Changing a minibinder against a nucleoside triphosphate pyrophosphatase

An aspartate stood out at this site, a negative charge near the end of a largely nonpolar strand. It belonged to our target, a nucleoside triphosphate pyrophosphatase from Alphaproteobacteria, and the design facing it was a 66-residue minibinder.

The target sequence: MSRHPRLRPSPEVRESTRDPQRQRFSRCPFAICPLAPGQLVLGADQVLEYEGWLFDKPVDRASARAQLLALAGRRHRLISAAVAMQDGEHAWQHTDTARPTMLALSPAFVEFYLDAVDQAAFARVGSYQLEGLGIQLFRAIDGDFFTIMGLPLLPLLDFLRERGILAA

The starting binder: MRYIIRIGMDGKSVYVSQEDDDGNYSYLKLTKEGDKVVEEEEDSSEDFSALVYILARLLAESLPSR

In silico complex, binder last:
């Protein structure tokens, strides 16, 4: 088995979590939304986990390269969670997990990919966007597409229908 | 990566905002005029995630037609 680089970056690497913290979902530094009765506040969080390590968004190209090389040829987990608060009360939550498997990626291909996506590599955990050019990195995907994009949308829509907010 | 989505509805309008850990912020008001969803923007919608934008449009299609 080949060794992989250590991926213990700065203090933002942490143990896997099941749920986002509810208190984070109630704060908004820009309160532009009009206050309306029955307003929903959704908090969403996505983490990438591989072998017990949590990966954050890369801060630069070198970090993005390191993430891709560490995940190359491997199956990792994307854990996406959402919590809904309505009128200050917890109304719903859902956590979903997807398990993508990356292709074996040569270092040369990783450079080609990073050149093509440029700054977009820094927007997501794992340095990829499946809905964009990142689809070319994968051999297989086990899980819901919207969960991989960062929001468990289908369960959220079910909740909205059950509340009569979304038409059935 | 964490973000907050606020959704408000008042019978004729859907209000949606999105805010992330980096302080990026987007806001959109949607109304329904006849059978047509109309976008009223107060911030650039370029910064909305595709999923949040789709959600906003779905909610607006559910508004009463008149």
């Amino acid at each position: 088995m080949s060794r992989h680089p250590r991926l213990r970056p700065s203090p933002e690497v942490r143990e896997s979590t099941r749920d986002p913290q509810r208190q984070r979902f109630s704060r908004c530094p820009f309160a532009i939304c009009p206050l309306a009765p029955g307003q929903l506040v959704l908090g969403a969080d996505q983490v990438l986990e591989y072998e017990g390590w949590l990966f954050d968004k890369p801060v630069d190209r070198a970090s993005a390269r390191a993430q891709l090389l560490a995940l190359a040829g491997r199956r990792h987990r994307l854990i996406s969670a959402a919590v809904a608060m309505q009128d200050g009360e917890h109304a719903w939550q859902h956590t979903d997990t997807a398990r993508p498997t990356m292709l074996a990626l040569s270092p040369a291909f990783v450079e080609f990919y990073l050149d093509a996506v440029d700054q977009a590599a820094f927007a997501r955990v794992g340095s990829y966007q499946l809905e964009g050019l990142g689809i070319q990195l994968f051999r297989a995907i086990d899980g819901d597409f919207f969960t991989i994009m960062g929001l468990p949308l289908l369960p959220l829509l079910d909740f909205l229908r059950e509340r009569g907010i979304l038409a059935a | 990566m964490r973000y907050i989505i606020r959704i408000g509805m008042d019978g004729k309008s859907v209000y949606v905002s999105q805010e992330d850990d980096d302080g990026n912020y987007s806001y959109l008001k949607l109304t329904k005029e006849g059978d047509k969803v109309v976008e009223e923007e107060e911030d650039s919608s370029e910064d909305f995630s595709a999923l949040v934008y789709i959600l906003a449009r779905l909610l607006a299609e559910s508004l009463p037609s008149r």

Every structure and every effect on binding here was computed, not measured.

That aspartate was the target's D45. At the outset, the binder's first strand ran alongside it, with binder M1, Y3, I5 and I7 making backbone hydrogen bonds to target Q46, A44, L42 and L40, respectively. The binder's helix laid L51 against the target's F146, M149 and L151, and L58 against its L157. Each trial made replacements in the running best, beginning with this design.

1. The binder with G8→L + E41→D was predicted to bind more avidly than the running best. In the first strand, glycine had only grazed the target's Q39, whereas leucine rested against Q39 and A36. Binder position 41, in the fourth strand, made no lasting contact either way. The binder moved, and its M1 lost a hydrogen bond to target D45. Added nonpolar contact was a plausible cause of the gain, though neither replacement was tested alone. Both were carried forward.

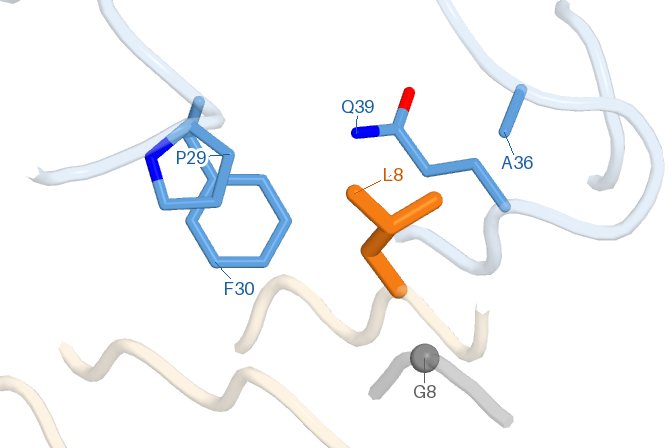
G8→L near the target's P29, F30, A36 and Q39, with the old side chain in gray, the new one in orange and target residues in blue. Throughout, dashed lines are the polar contacts of just the one model drawn; the text follows the consensus of the predictions, so the two can differ.

2. The M1→G + D47→R replacements spared predicted affinity. Glycine kept the backbone bond to the target's Q46 but gave up methionine's side-chain contacts with Q46, K57 and R124. The binder's loop position 47 lost a faint touch on target P5. Binder S62 regained its original hydrogen bond to the backbone of target A167. The methionine side chain seemed dispensable in this pairing, but the running best stayed, as it did after any tie.

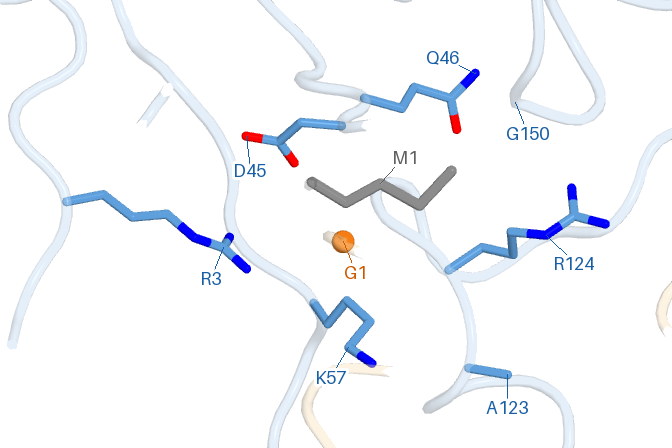
M1→G with the target's D45, Q46, K57 and R124.

3. When the binder took on D47→E, its modelled engagement was preserved. The longer acid lost the marginal contact with target P5, and binder S62 again bonded to target A167. This loop position appeared to contribute little.

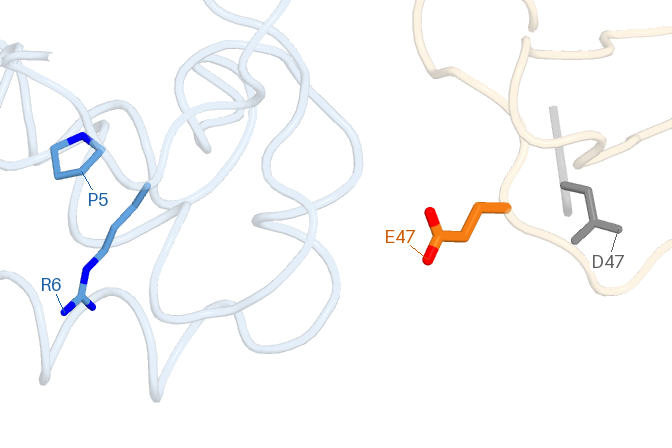
D47→E with the target's P5 and R6.

4. Next came L58→K, a predicted regression from the running best. Leucine had sat on the binder's helix against the target's L157, while lysine only brushed the target's L166. A charged, flexible side chain was probably a poor substitute where two leucines had shielded each other from water. The leucine stayed.

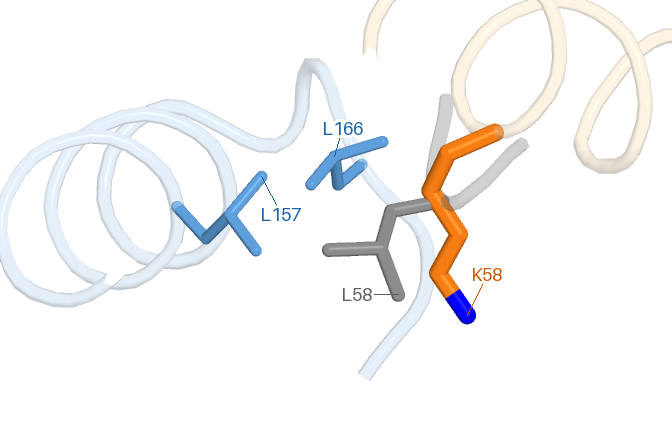
L58→K with the target's L157 and L166.

5. The R6→F + I7→M variant was computed to be a weaker binder than the running best. Phenylalanine made a backbone bond to the target's L42 in place of arginine's contact with V41, and methionine lost isoleucine's backbone bond and snug fit with target L40. The binder's Y3, I5 and L8 lost contacts too. The strand pairing seemed to have slipped, though the blame could not be assigned to either replacement, and both were dropped.

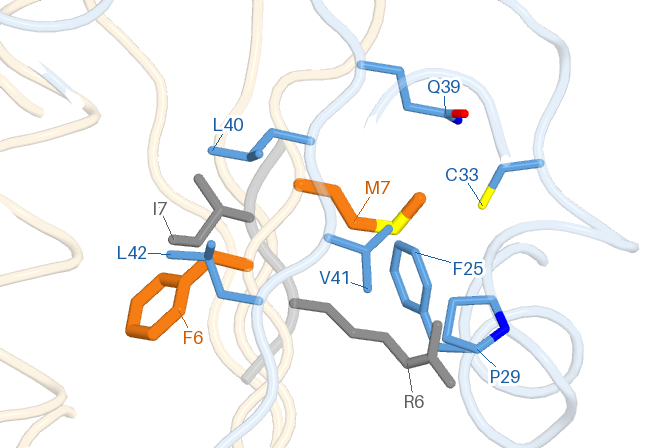
R6→F + I7→M with target residues including L40, V41 and L42.

6. For the D22→K + S44→D variant, predicted affinity held steady. The binder's loop traded a salt bridge with target K57 for a like charge beside it, and position 44, in the fourth strand, lost a light touch on the target's R6. The charge reversal might have been expected to hurt. Perhaps the salt bridge was worth little, or the returning bond from binder S62 to target A167 compensated.

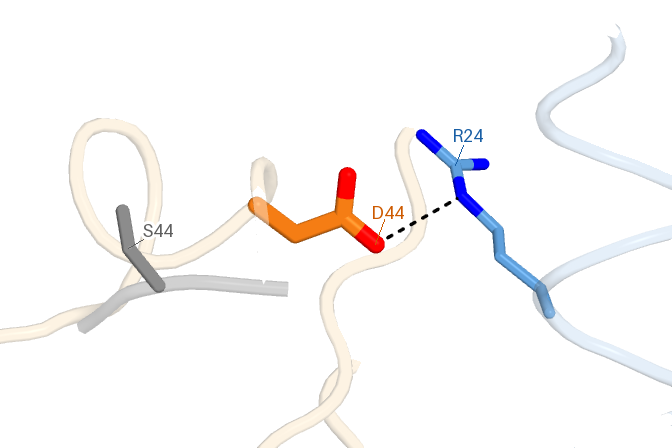
S44→D with the target's R24, the old binder laid onto the new pose.

7. The binder with I7→H was predicted to bind far less avidly than the running best. Histidine lay against the target's I165, abandoning both the backbone bond and the side-chain contact with L40. Further along the strand, binder M1 and Y3 lost their backbone bonds to target Q46 and A44. A polar ring apparently could not fill the place of a branched aliphatic side chain, and the pairing came apart. Isoleucine was retained.

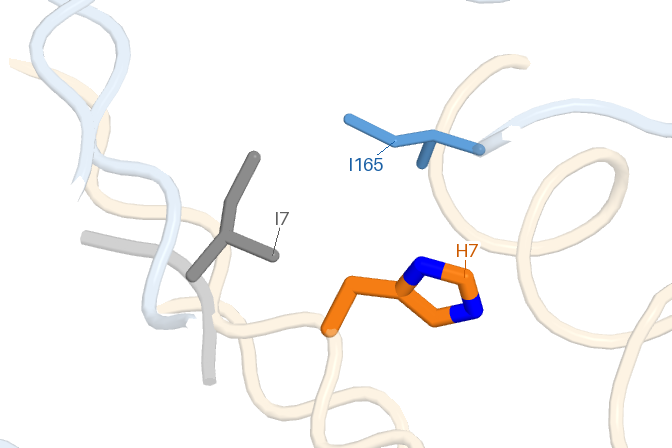
I7→H with the target's I165, the old binder laid onto the new pose.

8. The S44→A + L55→I replacements left computed affinity about the same. Alanine lost serine's slight contact with the target's R6. On the binder's helix, leucine had skimmed target L42, L156, L157 and L160, whereas isoleucine settled against L153, and binder L59 reached target I165. One nonpolar arrangement seemed as good as the other, and neither replacement was kept.

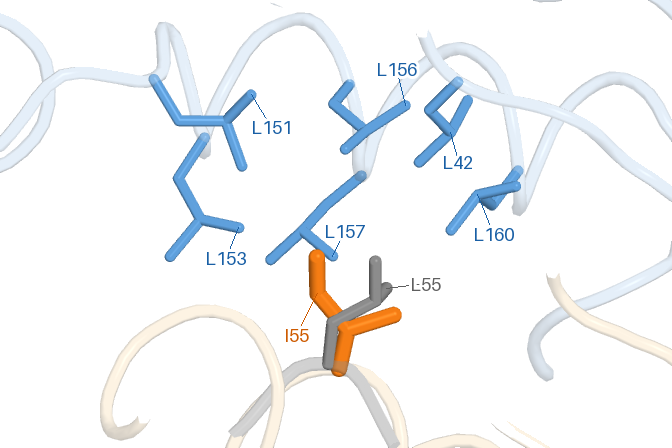
L55→I among the target's L42, L151, L153, L156, L157 and L160.

9. With Y25→D + L58→N, the binder's predicted engagement was impaired. In the third strand, aspartate lost tyrosine's glancing contact with the target's C28. Asparagine, like lysine before it, left target L157 and hardly reached L166, although binder L55 gained contact with target L153. The loss at position 58 was the likelier cause, but the aspartate may have contributed. The pair was discarded.

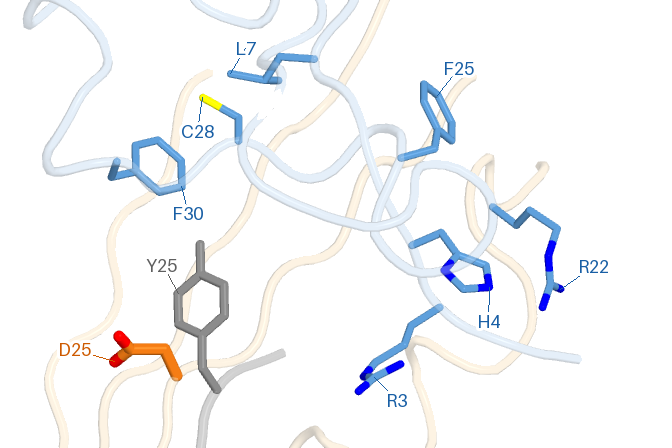
Y25→D with target residues including F25, C28 and F30.

10. Then came I5→F, a step back from the running best in the prediction. Phenylalanine kept both the backbone bond and the side-chain contact with the target's L42, so the local contacts did not explain the result. The binder did move, and its L8 left target A36, hinting that the ring was too bulky for the middle of the paired strand. Isoleucine stayed.

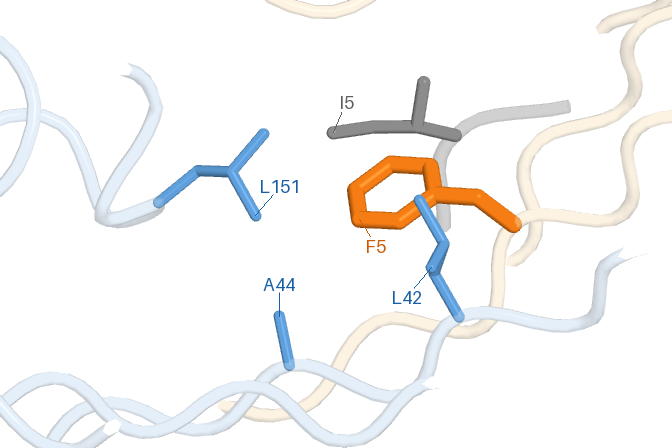
I5→F with the target's L42, A44 and L151.

11. The D43→A variant was no different from the running best in modelled binding. This fourth-strand aspartate had only skirted the target's R6, and alanine found no regular partner. Binder S62 once more reached target A167. In this arrangement, the acid seemed to matter little.

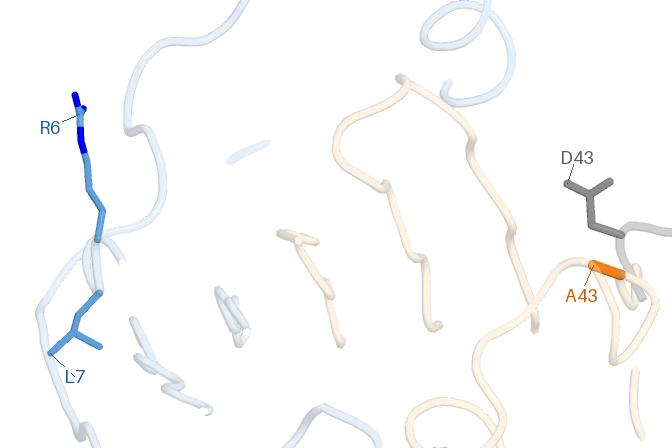
D43→A with the target's R6 and L7.

12. For the S17→V + G23→Q variant, expected affinity was unchanged. In the binder's second strand, valine nestled against the target's C28 and F30, where serine had scarcely met F30. Position 23 stayed clear of the target, and the bond from binder S62 to target A167 returned. The extra nonpolar contact brought no evident gain, so the pair was not adopted.

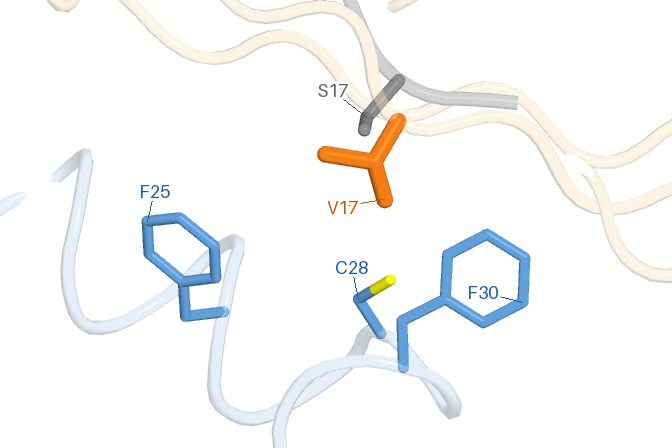
S17→V with the target's F25, C28 and F30.

13. The binder with L58→R was predicted to bind less avidly than the running best. Arginine leaned on the target's L166 but left L157 and brought its positive charge close to R161. Binder M1 recovered its bond to target D45, to no net benefit. Lysine, asparagine and arginine had now all lost the L157 contact in weaker predicted designs, suggesting a need for a nonpolar side chain. Leucine was again kept.

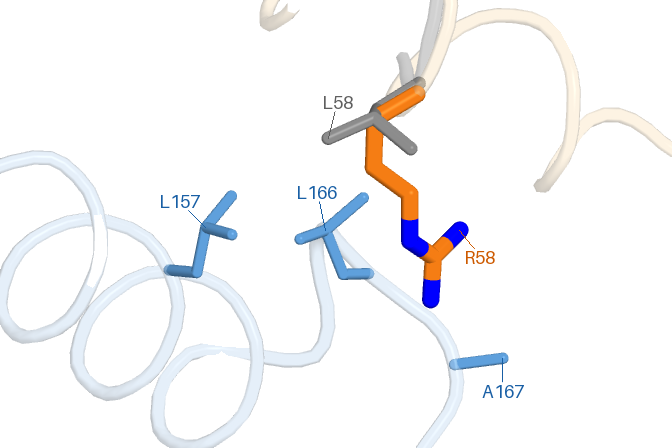
L58→R with the target's L157, L166 and A167.

14. The R6→K replacement in the binder spared modelled affinity. Lysine held on to the target's V41 and added F30, while binder L8 lost target A36. Both basic residues have long aliphatic stems, which probably served equally well against the valine.

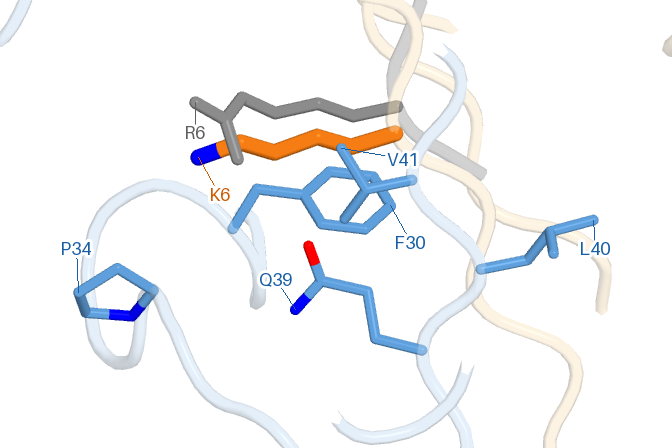
The binder's R6→K with target residues including F30 and V41.

15. When the binder took on Y27→W, its computed engagement was preserved. This third-strand ring moved from the target's F30 to R27 and C28, and binder R6 gained a hydrogen bond to the backbone of target P34. The larger ring appeared to exchange contacts without improving on them, and tyrosine remained.

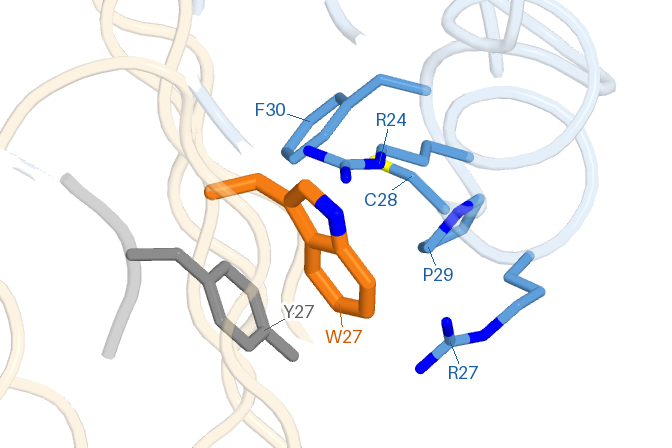
Y27→W with the target's R24, R27, C28, P29 and F30.

16. Next was Y25→T, with no predicted change from the running best. A faint contact with the target's C28 gave way to an equally faint one with F25. Binder S62 bonded to target A167, and binder L8 lost target A36. The ring seemed unnecessary here, which again pointed to position 58 as the likely problem in trial 9.

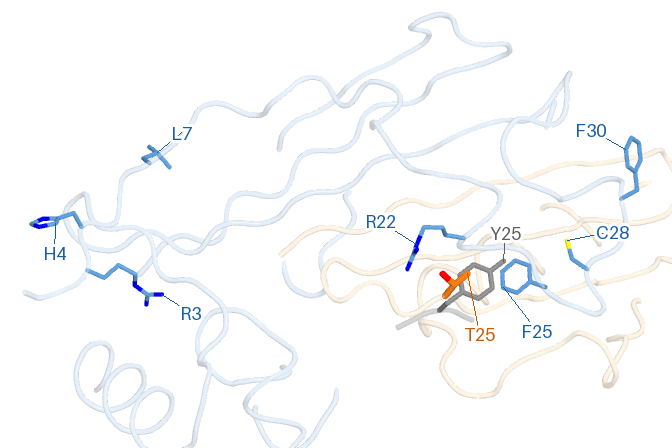
Y25→T with target residues including F25, C28 and F30.

17. The E42→S variant was predicted to be a stronger binder than the running best. In the fourth strand, glutamate had made no lasting contact, whereas the serine's backbone formed a hydrogen bond to the target's R27. The helix resettled too: binder I54 took over target F146 from L51, and binder L55 met target L153. Since the new bond came from the backbone, the smaller, uncharged side chain may have helped indirectly, by allowing a different fit. It was carried forward.

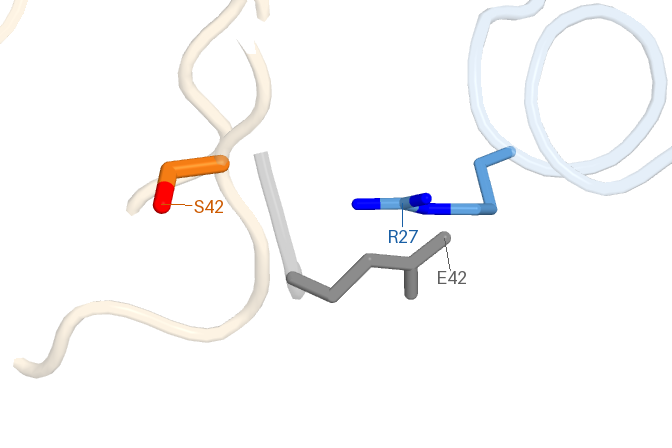
E42→S with the target's R27, the old binder laid onto the new pose.

18. For the D43→Q variant, predicted affinity declined. In the new running best, the aspartate lay just within reach of the target's R24 and R27, and glutamine held neither. Target F146 passed from binder I54 back to L51. Alanine had been tolerated here earlier, so the acid may have become useful only once it faced these arginines. Aspartate was retained.

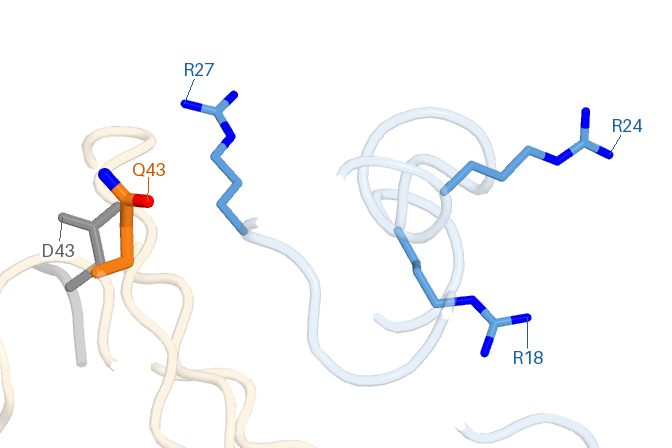
D43→Q with the target's R18, R24 and R27.

The overall best was the design from trial 17, carrying G8→L + E41→D + E42→S. It was predicted to bind far better than the starting design, and its interface was modelled with confidence.

Its sequence: MRYIIRILMDGKSVYVSQEDDDGNYSYLKLTKEGDKVVEEDSDSSEDFSALVYILARLLAESLPSR

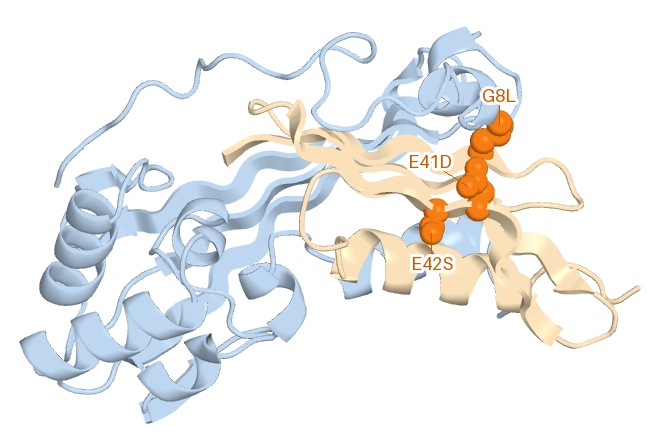
The whole final complex, with the target in pale blue, the binder in pale orange and side chains that differ from the start as orange spheres.

So what did this target want? Above all, the predictions favored a binder strand paired with the target's L40 to Q46, through backbone bonds from M1, Y3, I5 and I7. They preferred isoleucine at binder positions 5 and 7, accepted arginine or lysine at 6, and favored the design with leucine at 8, which ended up against target P29, F30 and Q39. The target's D45 finished in a salt bridge with binder R2, a position never varied.

They also favored a nonpolar helix face, with binder L51, I54, L55, L58 and L59 covering target M149, L151, F146, L153, L157 and L166. Near the target's R24 and R27, they preferred a small serine at binder position 42 flanked by aspartates, with D41 forming a salt bridge to R27.

What the predictions argued against was an aromatic ring at binder position 5 or 7, a polar or charged side chain at 58, and removing the acid at 43 once it faced the target's arginines.